A tryptophan sits on a short helix of the target, a bacterial DUF5615 domain-containing protein, with methionine, lysine and valine following it along the chain.

Target sequence: MRILIDMNLSPRWVEFFQKNDIEAIHWMKVGRPNDADKVIFQFASANDYIVFTNDLDFGAILAATQAKSPSVFQLKSQDLLPDAIGEIVVRCLNQYKNYIEEGSLITFDINKIRVRILPLK

Starting nanobody (VHH): QVQLVESGGGLVQPGGSLRLSCVASGFTLSPDNFPSMGWFRQAPGKEREGLSRILIGVNDVTSYSDSVKGRFTISRDNAKNTVYLQMNSLKPEDTAVYYCARIEGGGRRGKEYYYWGQGTQVTVSS

A model of the two together, with the target as the first chain:
């Protein structure tokens, strides 16, 4: 499982995922802070990363392009730091691993998880 | 058509250095395409071993196997559409055929597709 962490999320997620045996890289290491979402998607698709983000615009991109990848894990929480939500996020990633491997948009809210299979209709 | 051509192999003494080149055609090493490239080697009677990988972006992300970390450096030159492997502090156990590859897929799904070069022989002997 490879995770690409969006610019809007803390780089502390990299260390957290690695401690849980999950490969992760932050976009700041690969690209520019102001790169468009499409550029981030192209990198993730080309290199088989899951996009880890709090940006709701990624769903619109997936719908508009009818893309089958990358999978997107979308946080809808007020607290976005690993100390607060990290354990629940890892459990969610493991629980939905098969959907993630097949191409899915996962919307994470601490009270509910939604899974939409790509391409979006 | 994707093609990769390795060069720069040869005979070298232990402790010596070599620089391998991999010229790509049929695609560009531009960050606009985000290609994943790698160096591999295969010694007689052994399985092909991954040595180094480069994820090409605005900033490149490189990785190395434990066996070559600190001695080998992967790099690229977009103008020449070429990937390099700088090999320092060479040892007899580095003797192998070295292959350049373009890598597609893989990661969490496990299935990678490779476009291989022809290979170049590296021999490290006293």
């Amino acid at each position: 499982m490879r995770i690409l962490i969006d610019m809007n999320l803390s780089p502390r997620w990299v260390e957290f995922f690695q401690k849980n045996d999950i490969e992760a890289i932050h976009w700041m290491k690969v690209g520019r802070p102001n790169d468009a979402d499409k550029v981030i998607f192209q990198f993730a698709s080309a290199n088989d990363y899951i996009v880890f983000t709090n940006d709701l615009d990624f769903g619109a991109i997936l719908a508009a392009t009818q893309a089958k990848s990358p999978s997107v894990f979308q946080l809808k929480s007020q607290d976005l730091l690993p100390d607060a939500i990290g354990e629940i996020v890892v459990r969610c990633l493991n629980q939905y691993k098969n959907y993630i491997e097949e191409g899915s948009l996962i919307t994470f809210d601490i009270n509910k998880i939604r899974v939409r299979i790509l391409p979006l209709k | 058509q994707v093609q990769l051509v390795e060069s720069g192999g040869g005979l070298v003494q232990p402790g010596g250095s070599l620089r391998l080149s991999c010229v790509a055609s049929g695609f560009t090493l531009s960050p606009d395409n985000f290609p994943s490239m790698g160096w591999f080697r295969q010694a007689p009677g052994k399985e092909r071993e991954g040595l180094s990988r480069i994820l090409i972006g605005v900033n490149d992300v490189t990785s190395y196997s434990d066996s070559v970390k600190g001695r080998f450096t992967i790099s690229r030159d977009n103008a020449k559409n070429t990937v390099y492997l700088q090999m320092n502090s060479l040892k007899p156990e580095d003797t192998a055929v070295y292959y350049c590859a373009r890598i597609e897929g893989g990661g969490r799904r496990g299935k990678e597709y490779y476009y291989w070069g022809q290979g170049t022989q590296v021999t490290v002997s006293s």

That tryptophan is target W27. Every structure and outcome here was predicted by a model, and none was checked by experiment. The starting nanobody could not be placed on the target with confidence. All swaps were made in the binder, each round building on the best design so far.

Round 1 tried G107→F + R108→Y + R109→E, and the prediction was a loss in affinity. These swaps gave CDR3 two aromatic rings and an acid at the cost of a glycine and two positive charges. Neither design had a reliable pose, so no contact could explain the loss.

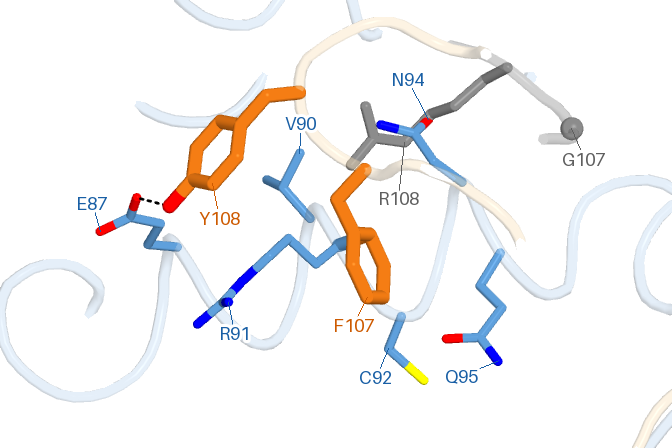
G107→F and R108→Y near target E87, V90, R91 and Q95, with the old binder laid onto the new pose, old side chains in gray, new ones in orange and target residues in blue. Throughout, dashed lines are the polar contacts of just the one model drawn; the text goes by what most predictions agree on, which may be fewer bonds.

Round 2, F34→N + G105→A + R108→S, was flagged as down in predicted affinity. CDR1 traded an aromatic ring for a small amide, while CDR3 gained a methyl group and lost a charge. The binder's placement stayed uncertain, and the swaps were dropped.

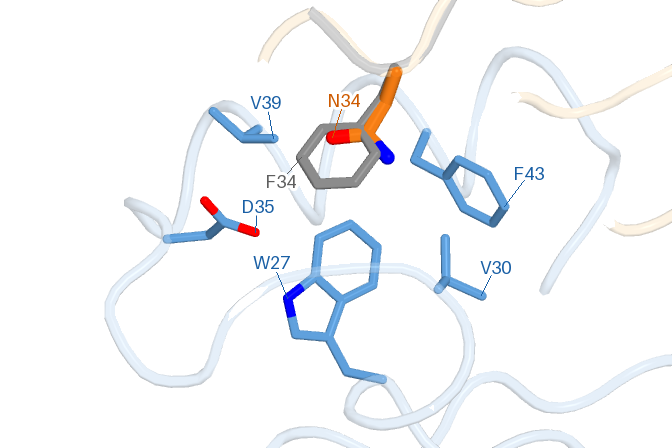
F34→N with target W27, V30, D35, V39 and F43, the old binder laid onto the new pose.

In round 3, the G57→A variant's computed affinity declined relative to the starting design. Alanine added a methyl group to CDR2 and removed some backbone freedom, but without a dependable pose the cause remained open.

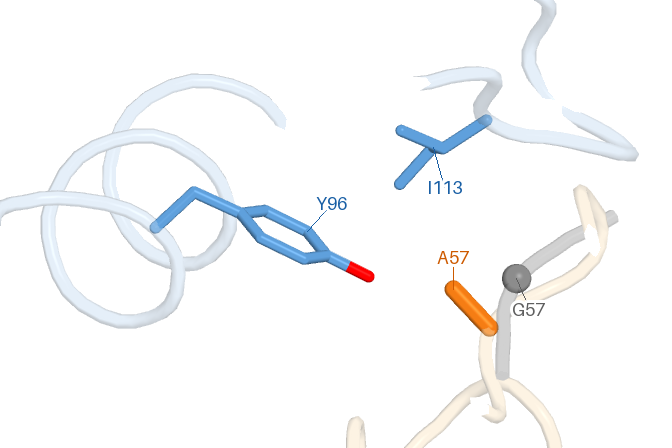
G57→A with target Y96 and I113, the old binder overlaid on the new pose.

Given F34→H + L55→I + R109→Y in round 4, the model expected diminished binding. CDR1 received a more polar ring, CDR2 a differently branched hydrophobe, and CDR3 an aromatic in place of a charge. Again there were no trustworthy contacts to interpret.

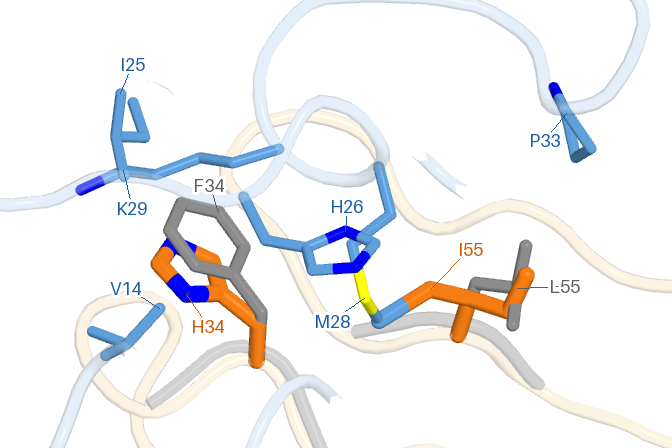
F34→H and L55→I with target I25, H26, M28 and K29, the old binder laid onto the new pose.

Round 5 tested S36→F + V58→D + G105→P and returned a loss in predicted affinity. Added bulk in CDR1, an acid in CDR2 and a rigid proline in CDR3 still left the binding mode unresolved. The starting sequence remained the best design so far.

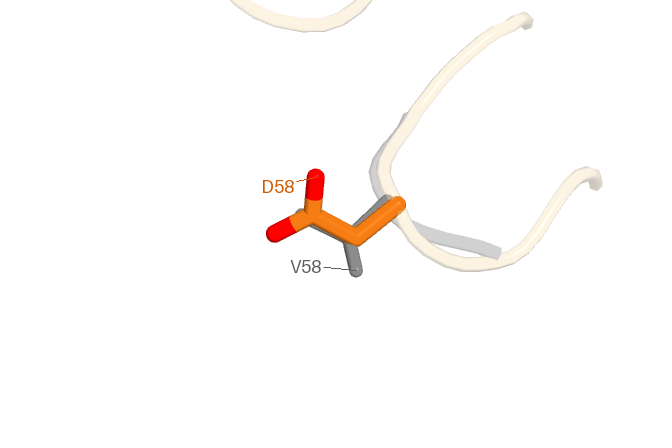
V58→D with the old binder laid onto the new pose and no target residue close enough to draw.

For round 6, G57→Y, predicted affinity went sharply up. The binder now had a defined pose, in which this CDR2 tyrosine lay against target W27, V30, G31, D35, V39 and F43 and hydrogen-bonded to target R32 and D35. Tyrosine plausibly suited the spot because its ring could cover a hydrophobic patch while its hydroxyl met the polar rim. Nearby, binder L55 rested on target F43, N47 and Y49. The swap was carried forward.

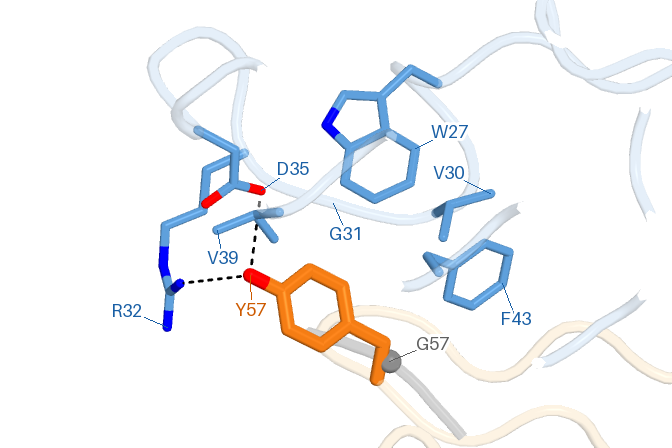
G57→Y among target W27, V30, G31, R32, D35, V39 and F43.

In round 7, N59→Y + G106→L left computed affinity about on par with the best design so far. In CDR2, tyrosine kept what asparagine had offered: packing against target K29 and V30, and a main-chain hydrogen bond with V30. Such a bond needs no particular side-chain group, which may explain the tolerance. In CDR3, G106 had only grazed target S69 and leucine found no lasting partner, while binder R108 lost its contact with target K68 and its bond to the E102 backbone. Neither swap was kept.

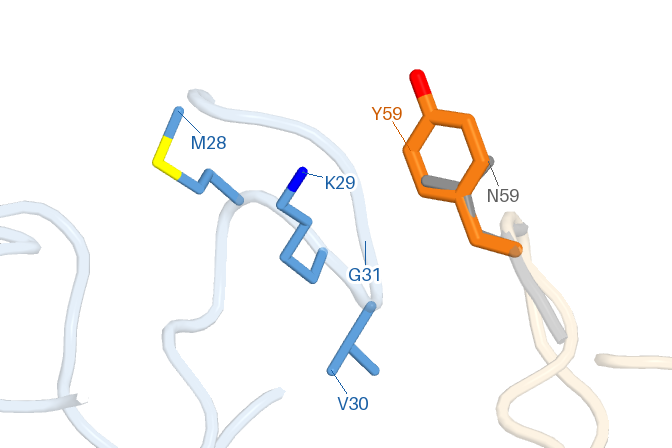
N59→Y beside target M28, K29, V30 and G31.

With L55→V + G106→L in round 8, the model expected weaker binding. Valine still touched target F43 and N47 but no longer reached Y49, and L106 again had no stable contact. Binder R108 let go of target K68 and E102, while binder R109 gained a salt bridge to target D48 and contact with E101. Since G106→L had also been part of the neutral round 7, the shortened side chain at 55 was the likelier cause, though it was not tested alone.

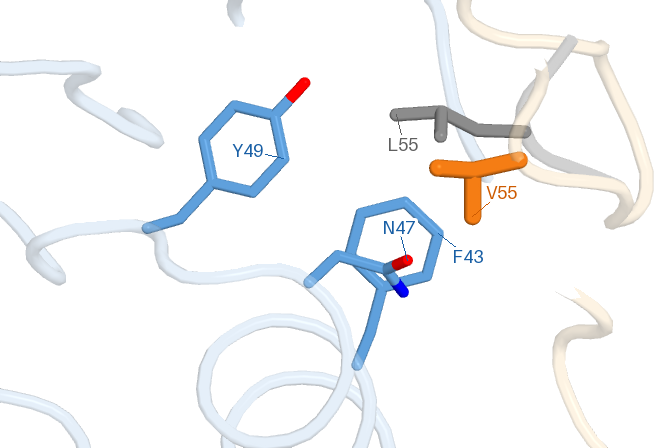
L55→V beside target F43, N47 and Y49.

Round 9, V58→W + V61→I, produced a large predicted loss in affinity. In CDR2, V58 had rested against the target's loop residues G31 and R32, and V61 against strand residue I25. With both enlarged, the binder could no longer be placed reliably. Crowding was a reasonable guess, but the two swaps could not be separated, and both valines stayed.

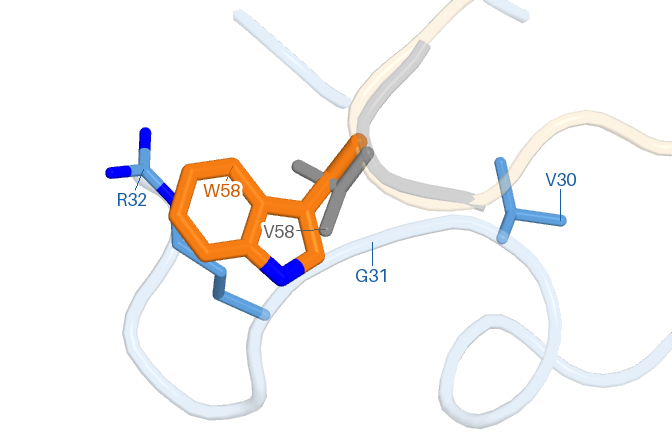
V58→W beside target V30, G31 and R32.

Round 10, G105→V + G107→H, was flagged as up in predicted affinity. In CDR3, G105 had made a main-chain hydrogen bond with target A46, whereas valine packed against N47 and D48, where that helix runs into a loop. G107 had brushed target D48, and histidine held no consistent contact. Binder F34 gained contact with target A46, and binder R108 lost its hold on target K68 and E102. Closer packing around the helix end may have outweighed the lost bonds, although the gain belonged to the pair. Both swaps joined Y57 in the best design so far.

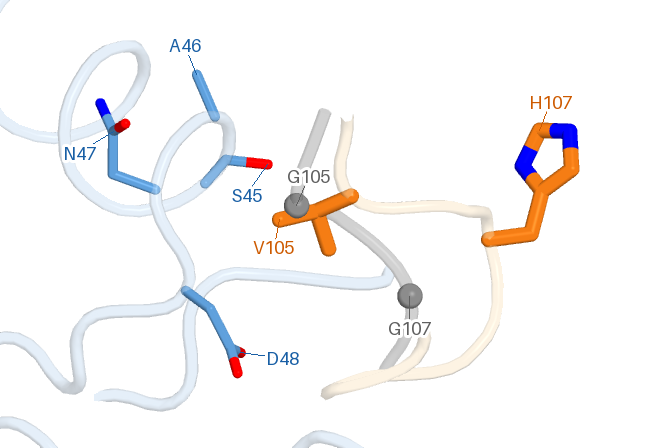
G105→V and G107→H near target S45, A46, N47 and D48.

In round 11, Y57→G + V105→G sent computed affinity far below that of the best design so far. Restoring the glycines removed the ring from the patch around target W27 and F43, its hydrogen bond to D35, and the valine's packing on target N47 and D48. No credible pose remained. Lost contact surface and more flexible loops could both have contributed.

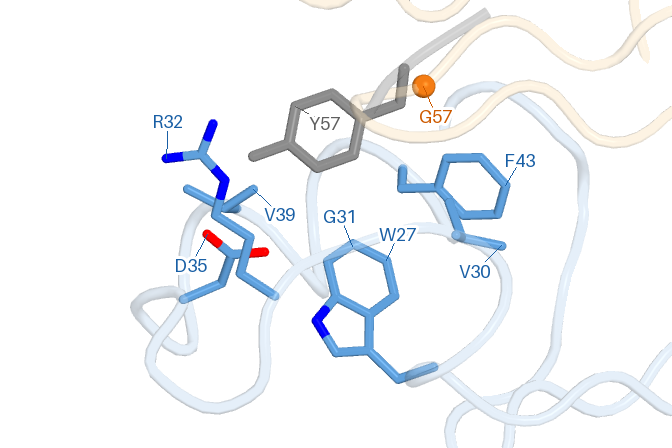
Y57→G among target W27, V30, G31, R32, D35, V39 and F43.

Given F34→Y + Y57→L + V61→I in round 12, the model expected greatly diminished binding. F34 in CDR1 had lain along target V39, Q42, F43 and A46, a largely nonpolar helix face where an added hydroxyl might fit poorly. Leucine at 57 could not reproduce tyrosine's side-chain hydrogen bonding, and isoleucine added bulk where V61 had met target I25. The pose became uncertain, and no single swap could be blamed.

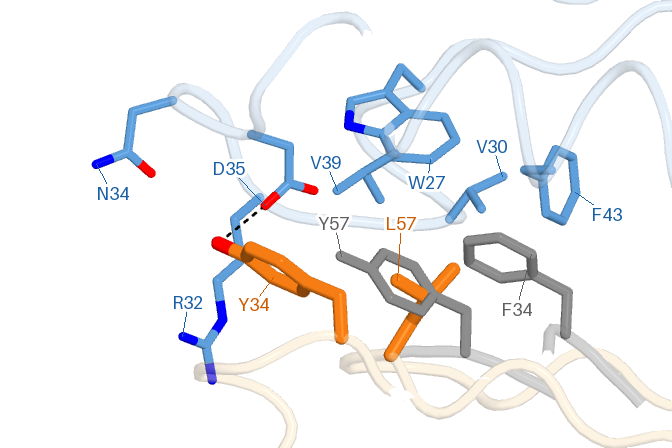
Y57→L and F34→Y with target W27, V30, R32, D35, V39 and F43.

Round 13 tested N59→V alone and gave a large loss in predicted affinity. Valine retained both the packing on target K29 and V30 and the main-chain bond with V30, so the contacts did not explain the drop. One possibility was that valine, which branches right next to the backbone as asparagine and tyrosine do not, strained this part of CDR2. The swap was discarded.

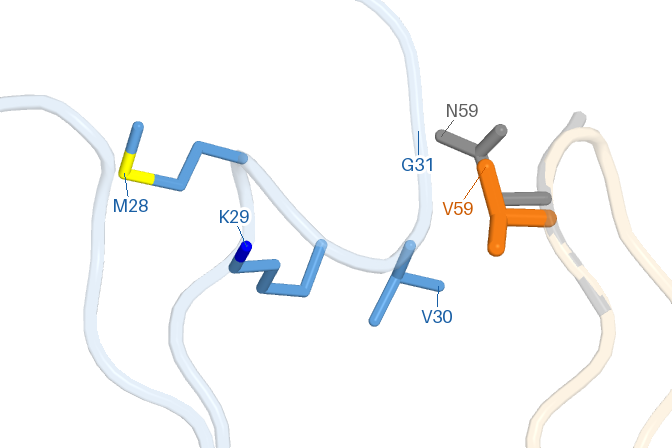
N59→V beside target M28, K29, V30 and G31.

For round 14, Y57→W + G110→Y, predicted affinity went steeply down. Y57 had covered the patch around target W27, and G110 in CDR3 had hydrogen-bonded through its backbone to target D48. The variant had no convincing pose. Tryptophan may have been too large, or position 110 may have needed glycine's small size and flexibility. The round 10 design remained the best so far.

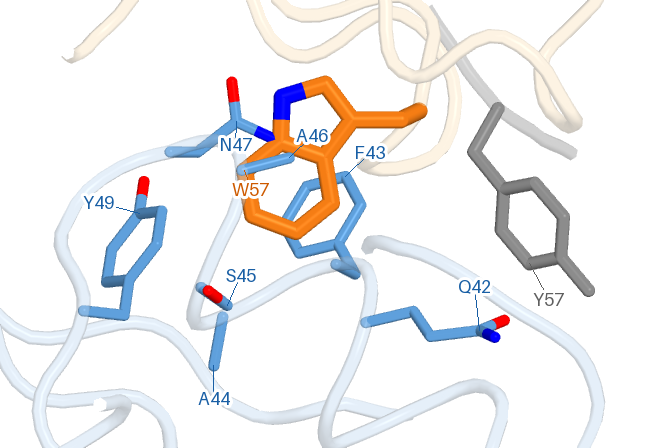
Y57→W with target Q42, F43, A46, N47 and Y49, the variant laid onto the earlier design's pose.

In round 15, L55→I + Y57→A + N59→Y improved computed affinity over the best design so far. Isoleucine kept leucine's contacts with target F43, N47 and Y49, and Y59 kept asparagine's contacts with target K29 and V30. Alanine gave up the broad packing of Y57 and its bond to target D35, only skimming V30 and F43. Elsewhere, binder V58 gained a main-chain hydrogen bond with target V30, the backbone of binder F34 bonded to target N47, and binder V105 took over from F34 against target A46.

A small residue at 57 may have let CDR2 settle differently, with backbone bonds compensating for the ring. Yet alanine alone had lost in round 3, and the other two swaps had appeared in losing or neutral combinations, so the benefit seemed to depend on the surrounding sequence. All three were carried forward.

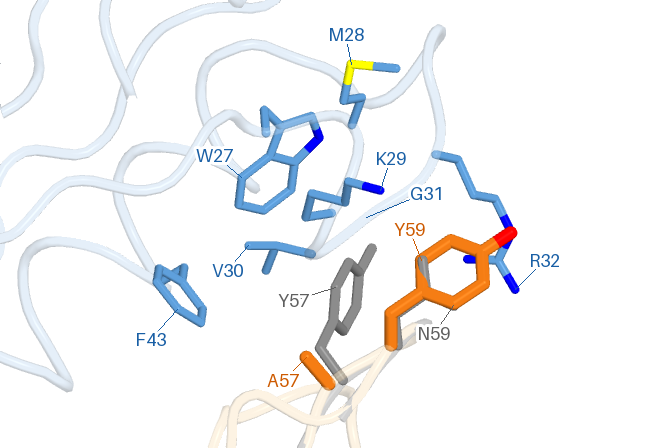
Y57→A and N59→Y with target W27, K29, V30, G31, R32 and F43.

With D32→S + F34→E + R108→W in round 16, the model expected much weaker binding. Binder D32 in CDR1 had made only glancing contact with target Q42, as had binder R108 with target E101 and E102. F34 had been more engaged, lying against target V39, Q42 and F43. The variant could not be placed with confidence. A charged glutamate on that mostly nonpolar face was a plausible cause, though it was not isolated, and the swaps were dropped.

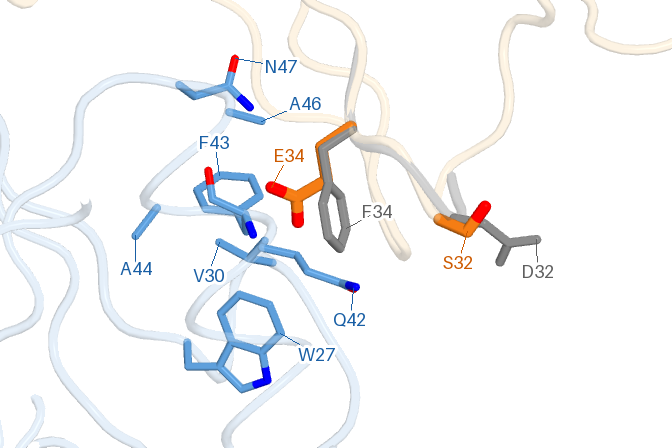
F34→E and D32→S with target W27, V30, Q42, F43, A46 and N47, the variant laid onto the earlier design's pose.

The best design overall was that of round 15, which differed from the start by L55→I + G57→A + N59→Y + G105→V + G107→H. Its predicted binding was far better than the starting design's, and its interface was modelled with moderate confidence.

Final sequence: QVQLVESGGGLVQPGGSLRLSCVASGFTLSPDNFPSMGWFRQAPGKEREGLSRIIIAVYDVTSYSDSVKGRFTISRDNAKNTVYLQMNSLKPEDTAVYYCARIEVGHRRGKEYYYWGQGTQVTVSS

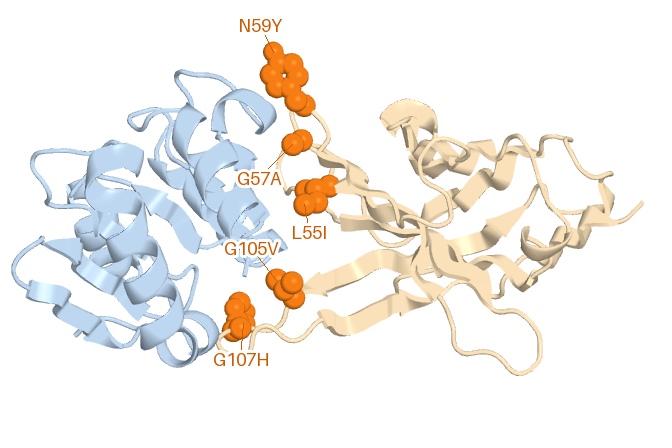
The whole final complex, with the target in pale blue, the binder in pale orange and the side chains that differ from the start as orange spheres.

The predictions favored a binder that gathered hydrophobic side chains around target F43 and paired its CDR2 backbone with target V30. In CDR2, that meant leucine or isoleucine at 55, able to reach target Y49, and compact valines at 58 and 61, against target G31 and R32 and target I25 respectively. Position 59 accepted asparagine or tyrosine. Position 57 depended on context: tyrosine over the target W27 patch gave a large gain alone, while alanine was favored only in the design that also carried I55 and Y59.

Outside CDR2, the favored design laid phenylalanine at 34 along the target helix bearing V39, Q42 and F43, and valine at 105 against its end. Binder E112 formed a salt bridge with target R2, while binder R53 put a like charge near that same arginine, but neither position was varied.

The clearest thing to avoid, on these predictions, was valine at 59. Evidence from combined swaps, and so less certain, also argued against more polar or charged residues at 34, a shorter side chain at 55, glycine, leucine or tryptophan at 57, and extra bulk at 58, 61 or 110.